Designing an antibody Fv against a Xanthobacter gene transfer agent family protein

The target is a gene transfer agent family protein from Xanthobacter, or possibly one domain of it. Its site spans strands near the N-terminus, adjoining loops and a helical patch, mixing charged and hydrophobic side chains.

Target sequence: MPANPGEVEVTLDGKAFVLRSTLRAAKEVSASAGGFIGAYQRLAAFDFSTYVAIVAAGLGKRSSDVEDAVYATGIAPLSAPLSRFVQLLANGGKEPEEPKGLDDEEGTSSGEA

Starting binder: VH: EVQLVQSGAEVKKPGASVKVSCKASGYNFTKYYIYWVRQAPGQGLEWIGEIKSSRGRKNFNEKFKSRATLTVDTSTSTAYLELSSLRSEDTAVYYCARQLNFDYWGQGTLVTVSS VL: DIQMTQSPSSLSASVGDRVTITCKASQNPLSVYAWFQQKPGKAPKGLIRSTRILNSGVPSRFSGSGSGTDFTLTISSLQPEDFATYYCQQNDLNSWTFGQGTKVEIK

A model of the two together, with the target as the first chain:
Amino acid sequence: MPANPGEVEVTLDGKAFVLRSTLRAAKEVSASAGGFIGAYQRLAAFDFSTYVAIVAAGLGKRSSDVEDAVYATGIAPLSAPLSRFVQLLANGGKEPEEPKGLDDEEGTSSGEA
Amino acid sequence: EVQLVQSGAEVKKPGASVKVSCKASGYNFTKYYIYWVRQAPGQGLEWIGEIKSSRGRKNFNEKFKSRATLTVDTSTSTAYLELSSLRSEDTAVYYCARQLNFDYWGQGTLVTVSS
Amino acid sequence: DIQMTQSPSSLSASVGDRVTITCKASQNPLSVYAWFQQKPGKAPKGLIRSTRILNSGVPSRFSGSGSGTDFTLTISSLQPEDFATYYCQQNDLNSWTFGQGTKVEIK
């Protein structure tokens, strides 16, 4: 089963949780990392504080509530799910999408009837 | 394949302690939390606590924190719940279960506390 | 700790009915939820984890949904084997809380 739209499942110290894309989470991540570009850069640099901040924002918890679990999990297992989560936050909680109405909808530029 | 087998029924007097065992098989015991849940007769489910089988973190329902002890023995793949200062209200079936999918539960252990 | 309230406490329904059970958590934006089924004299069985992911072997007539503090379990077409008591559960990082249960009875 795929996750709900705007959600990313993550495992923290052997327990499953769901990071939820919300306006509050987007604001918190952007503020703590200097924008979403900053968040990607710090994730790529394996910045522990950034991993904690993103998990905290996605769970609606404070960084102090989650930092032990993030440490116990390790950075490497979290890199992919947190990158996906930041992508959702940057897209307003939406995944990249196909245009609705694949039958005769205008506005597509490539080869349409 | 995955099994959680619990110790047998117990009868205790008020003020005593009980220790329920939960022997796991069919998976890597050290990678998962073991939950403890109880159900009094005619009542709903009540979470007691959890322990990571690799001697890791323990978390408790605050109601039980002062009276419950959770331990594991990794050499026998067995988890234990000890509940002290028993009262008649502690009469219940006690279950162990495995994280993450909650697909695997022990058969339950009836603990009866009576004078 | 988090309080979980299920509605209704019990319901009567016929085979083929659509059944919806709701679960409301006290204030907590974390929403990792599970649903459990329990038949008399048996251990509980996990149906759904992470709000809407069905556990292996669970029929597709079961579905979960919700966000924030409000969550639902839906059985799209009730079958004879579905008469049971259903529990929701939520998790924060350090504790787990069950709802009080919903008994689904044959009408």

Every structure and binding effect here is a computed prediction, not a measurement. Numbering runs sequentially along each chain, without an antibody scheme. Binder residues are marked heavy or light, and each trial is compared with the parent, the best design so far.

1. What does glycine in place of light Leu93 do to predicted affinity? Result: Lowers it. In CDR-L3, the leucine rests against target Phe17 and Val66, and its backbone hydrogen-bonds to Lys15. The variant has no reliable pose, plausibly because glycine removes that hydrophobic contact and loosens the loop.

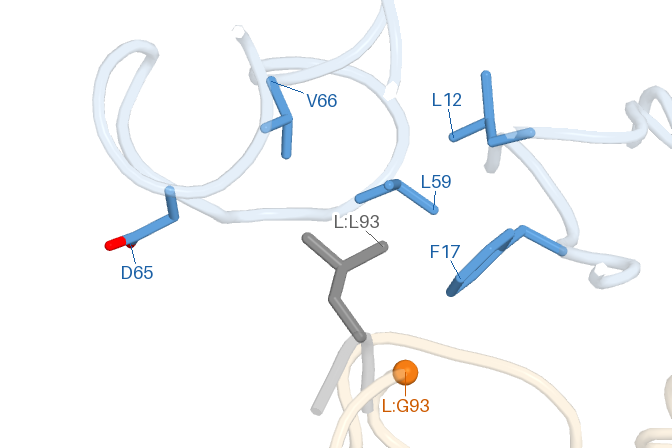
Glycine in place of light Leu93 near target Phe17 and Val66, with the old side chain gray, the new residue orange and the target blue. Throughout, dashed lines are the polar contacts of just the one model drawn; some don't hold up in repeat predictions, and the text doesn't count them.

2. What is the predicted binding outcome of glutamate in place of light Val32? Result: No meaningful shift. This CDR-L1 position keeps touching target Phe17 but trades packing on Val18 for a salt bridge with Arg20. The gain and loss may cancel.

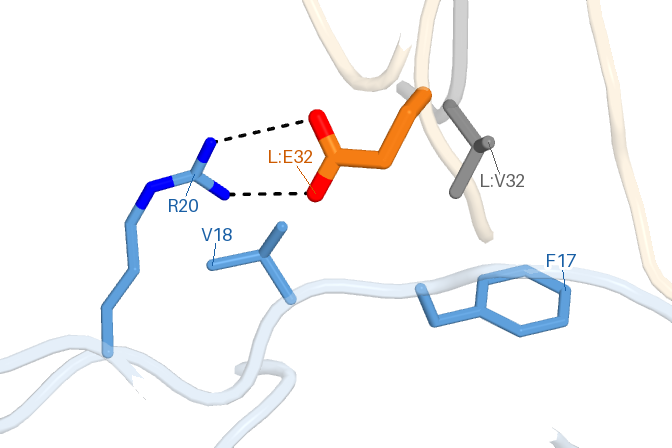
Glutamate in place of light Val32, with target Phe17, Val18 and Arg20.

3. Are lysine in place of light Ser31, leucine in place of light Val32 and phenylalanine in place of light Leu93 bad news for binding? Result: Yes, predicted binding suffers. Ser31 only grazes target Arg20, while the other two flank Phe17. No dependable pose emerges. Larger side chains may crowd Phe17, but no single mutation can be blamed.

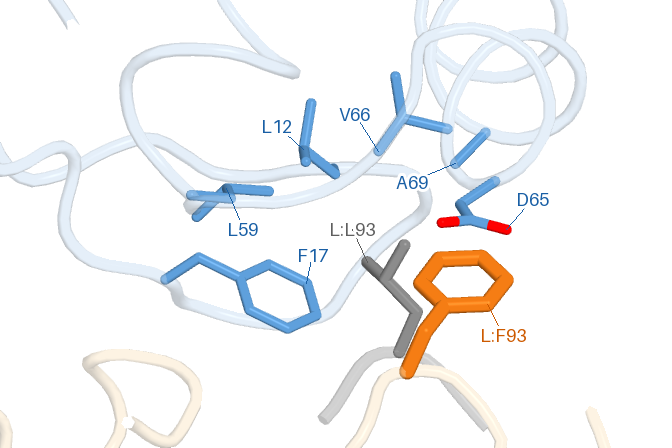
Phenylalanine in place of light Leu93, overlaid near target Phe17, Leu59 and Val66.

4. How would binding shift with lysine in place of light Leu93? Result: It is predicted to weaken. The leucine's fit against target Phe17 and Val66 gives way to an uncertain pose. A charged side chain probably suits this hydrophobic spot poorly.

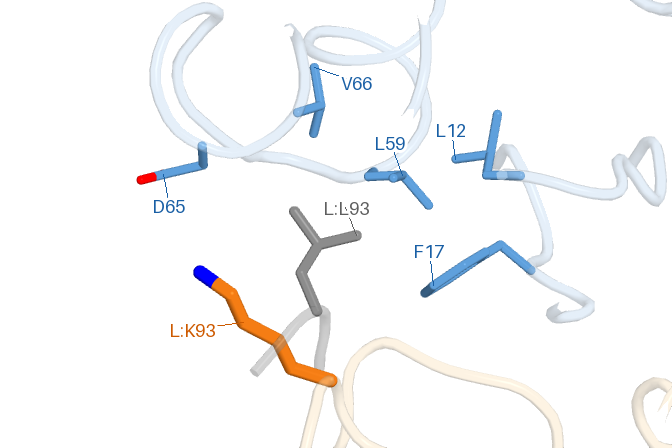
Lysine in place of light Leu93, near target Phe17, Asp65 and Val66.

5. What does histidine in place of light Asn28 do to predicted affinity? Result: Leaves it about unchanged. The CDR-L1 asparagine brushes target Lys61, whereas histidine lies against Arg20. This contact seems too peripheral to matter much.

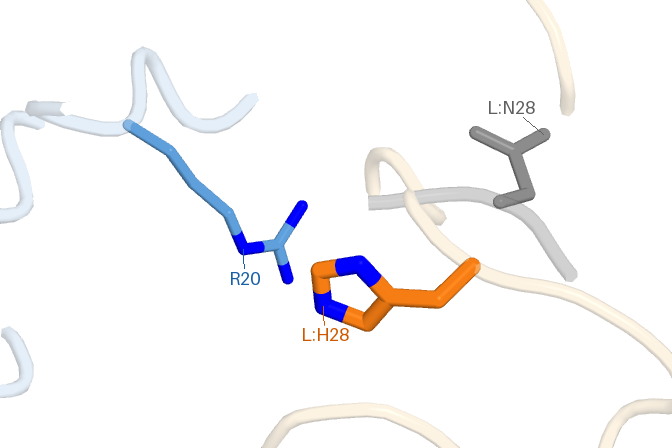
Histidine in place of light Asn28, with target Arg20.

6. What is the predicted outcome of lysine in place of heavy Arg57, leucine in place of light Tyr33 and glutamine in place of light Asn91? Result: An improvement, making this the parent. The longer Gln91 packs on target Lys15, where asparagine only skimmed Ala16 and Phe17. Heavy position 57 loses its salt bridge to Asp13, and light position 33 makes no lasting contact either way. Light Pro29 and Leu30 gain backbone hydrogen bonds to target Arg20 and Val18, while light Val32 leaves Phe17. A better-seated CDR-L1 may explain the gain, though the mutations cannot be credited separately.

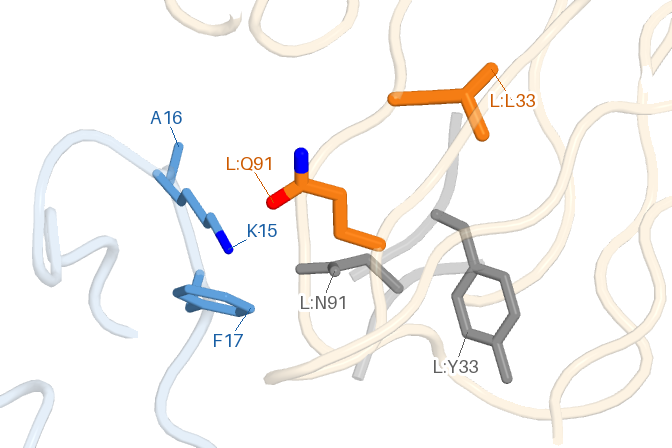
Glutamine in place of light Asn91 and leucine in place of light Tyr33, with target Lys15, Ala16 and Phe17.

7. Are aspartate in place of heavy Arg55, glutamate in place of heavy Lys57 and valine in place of light Leu93 bad news for binding? Result: Yes, predicted binding suffers badly. In the parent, Arg55 pairs with target Asp13, Lys57 grazes Asp68, and Leu93 meets Phe17 and Asp65. The variant cannot be placed with confidence. Two new acids in CDR-H2 would likely repel the target's aspartates, and valine shortens a hydrophobic contact.

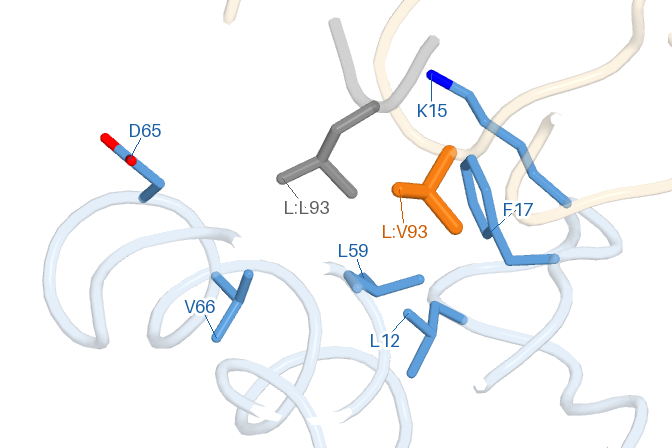
Valine in place of light Leu93, overlaid near target Phe17, Asp65 and Val66.

8. How would binding shift with valine in place of heavy Glu50, tyrosine in place of heavy Gln99 and methionine in place of light Ser31? Result: It is predicted to weaken sharply. Glu50 forms a salt bridge with target Lys15, Gln99 brushes that lysine, and Ser31 sits against Phe17. No trustworthy pose remains. Losing the lysine's charge partner is a likely cause, though added bulk could contribute.

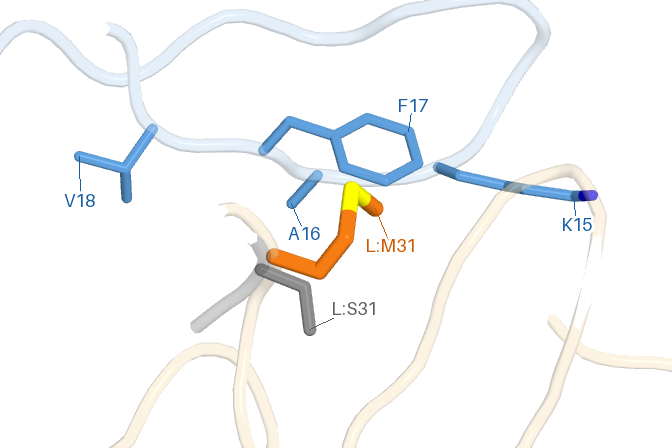
Methionine in place of light Ser31, overlaid near target Phe17 and Val18.

9. What does tryptophan in place of heavy Tyr33 do to predicted affinity? Result: Raises it, and the mutation is kept. Both CDR-H1 rings pack on target Asp13 and Lys15, but tryptophan directs its hydrogen bond to the backbone of Asp13. Its broader ring probably covers this turn better.

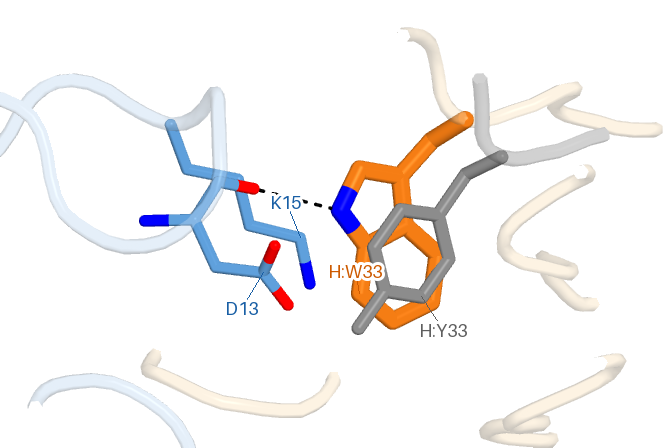
Tryptophan in place of heavy Tyr33, with target Asp13 and Lys15.

10. What is the predicted outcome of histidine in place of heavy Glu50, tyrosine in place of light Leu30 and asparagine in place of light Gln91? Result: A large reduction. Glu50 and Gln91 both engage target Lys15, while Leu30 nestles among Phe17, Leu59 and Lys61 and bonds to the Val18 backbone. The pose becomes unreliable. As in trial 8, removing the Lys15 salt bridge is suspect, but is not tested alone.

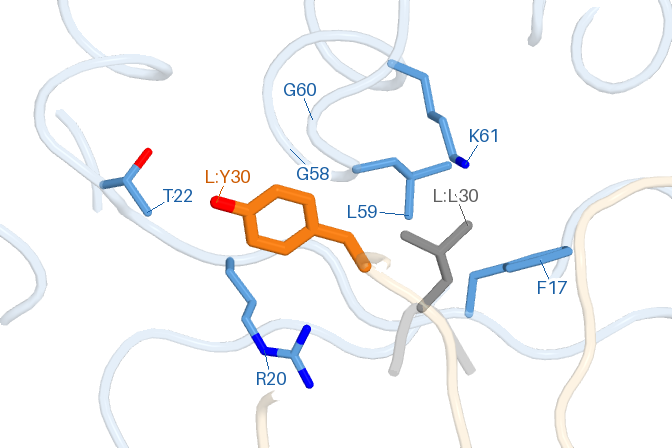
Tyrosine in place of light Leu30, near target Phe17, Leu59 and Lys61.

11. Are isoleucine in place of light Arg52, proline in place of light Gln91 and threonine in place of light Asp92 bad news for binding? Result: Yes, predicted binding suffers. Isoleucine loses the arginine's hydrogen bonds to target Pro2 and Asn4. Proline still touches Lys15, but threonine exchanges a salt bridge with Lys61 for a backbone hydrogen bond to Lys15. Light Leu30 also leaves Phe17 and Lys61 for Arg20. The lost polar contacts probably outweigh the new ones.

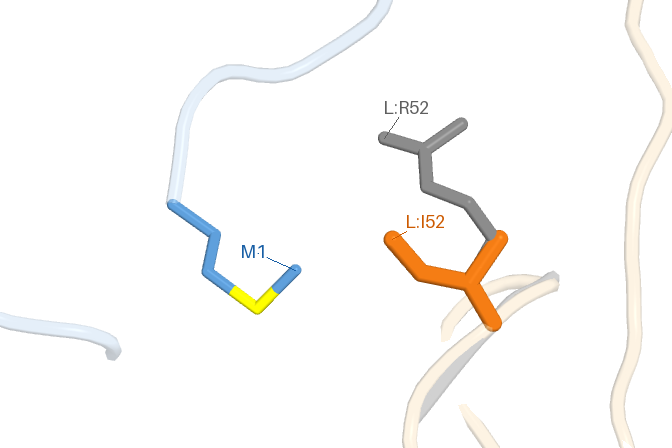
Isoleucine in place of light Arg52, with target Met1.

12. How would binding shift if the present parent took glutamate in place of light Val32? Result: It is predicted to weaken. Like valine, glutamate packs on target Val18, but it lies near Glu7 and lacks the Arg20 bridge of trial 2. Light Leu93 also loses contact with Lys61. Repulsion from Glu7 may outweigh a new salt bridge between light Arg49 and target Glu9.

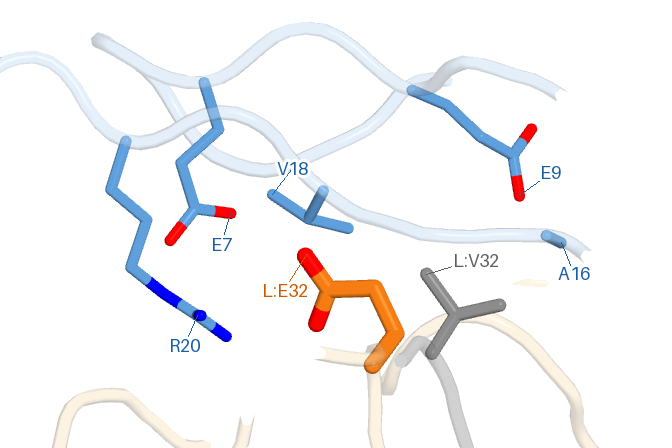
Glutamate in place of light Val32, with target Glu7, Val18 and Arg20.

13. What do proline in place of heavy Asn101, lysine in place of light Leu30 and glutamate in place of light Val32 do to predicted affinity? Result: They raise it, giving a new parent. The pose shifts. Lys30 gives up leucine's contacts, including Phe17 and Leu59, for hydrogen bonds to the target's Gly60 backbone and Lys61. Glu32 now packs on Phe17, bonds to the Val18 backbone and pairs with Arg20. Light Arg49 bridges to target Glu9, while light Gln91 leaves Lys15. Heavy position 101 makes no steady contact before or after. Since glutamate alone fares worse on the same parent, its companions may help reposition it.

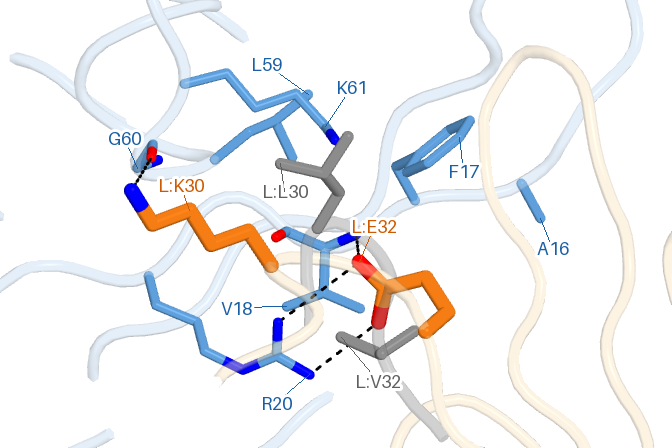
Lysine in place of light Leu30 and glutamate in place of light Val32, with target Phe17, Arg20, Gly60 and Lys61.

14. What is the predicted outcome of serine in place of heavy Leu100, isoleucine in place of light Pro29 and tyrosine in place of light Asn94? Result: A reduction. In CDR-H3, serine scarcely reaches target Gly14 and Ala16, which leucine covers. Position 29 loses a faint touch on Lys61, and position 94 still only grazes Lys15. Light Glu32 abandons target Val18 and Arg20 for Lys61, and light Arg52 nears the like-charged Arg20. Both thinner packing and rearranged charges may contribute.

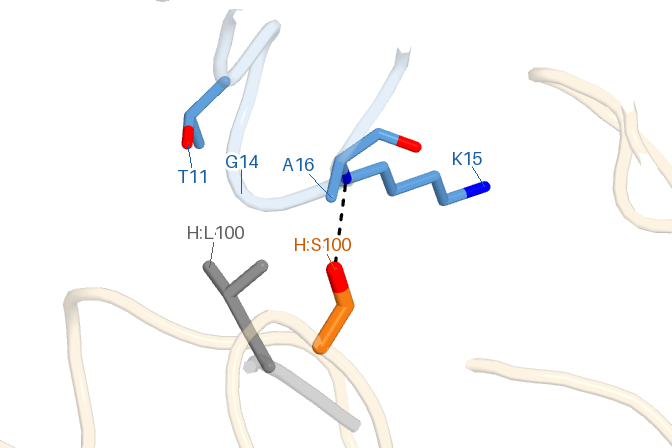
Serine in place of heavy Leu100, with target Gly14 and Ala16.

15. Is valine in place of light Leu93, on its own, bad news for binding? Result: Yes, predicted binding suffers. Valine keeps the backbone hydrogen bond to target Lys15 and the contact with Phe17, but misses Lys61 and Val66. Leucine's reach appears to matter as well as its hydrophobicity.

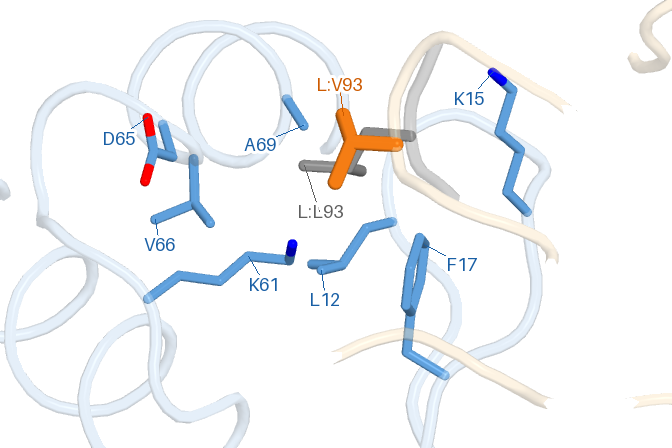
Valine in place of light Leu93, with target Phe17, Lys61 and Val66.

The best design comes from trial 13 and carries the mutations of trials 6, 9 and 13. It is predicted to bind far better than the start, with a confidently modelled interface.

Final binder: VH: EVQLVQSGAEVKKPGASVKVSCKASGYNFTKYWIYWVRQAPGQGLEWIGEIKSSRGKKNFNEKFKSRATLTVDTSTSTAYLELSSLRSEDTAVYYCARQLPFDYWGQGTLVTVSS VL: DIQMTQSPSSLSASVGDRVTITCKASQNPKSELAWFQQKPGKAPKGLIRSTRILNSGVPSRFSGSGSGTDFTLTISSLQPEDFATYYCQQQDLNSWTFGQGTKVEIK

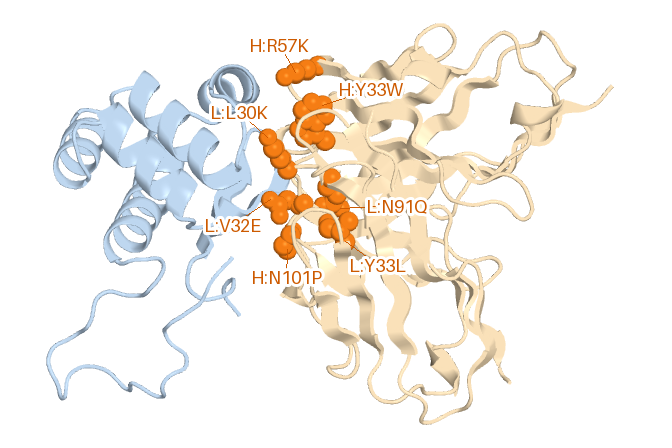
The final complex, with the target pale blue, the binder pale orange and side chains differing from the start as orange spheres.

The predictions favor a binder that grips the target's Asp13 to Ala16 stretch with tryptophan at heavy 33, an acid at heavy 50 for Lys15, bases at heavy 52 and 55 for Asp13, and leucine at heavy 100. Beside target Phe17 and Val66, they favor leucine at light 93 over glycine, valine or lysine. Around this core, light Asp92 pairs with target Lys61, and light Arg49 and Arg52 with Glu9 and Glu7. Glutamate at light 32 is favored only in combination, in a pose where it reaches target Arg20 and light Lys30 bonds to the Gly60 loop.

The predictions argue against placing an acid beside target Glu7 or shortening the hydrophobic contacts. They also disfavor removing heavy Glu50 or making heavy 55 and 57 acidic, although these warnings rest on grouped mutations.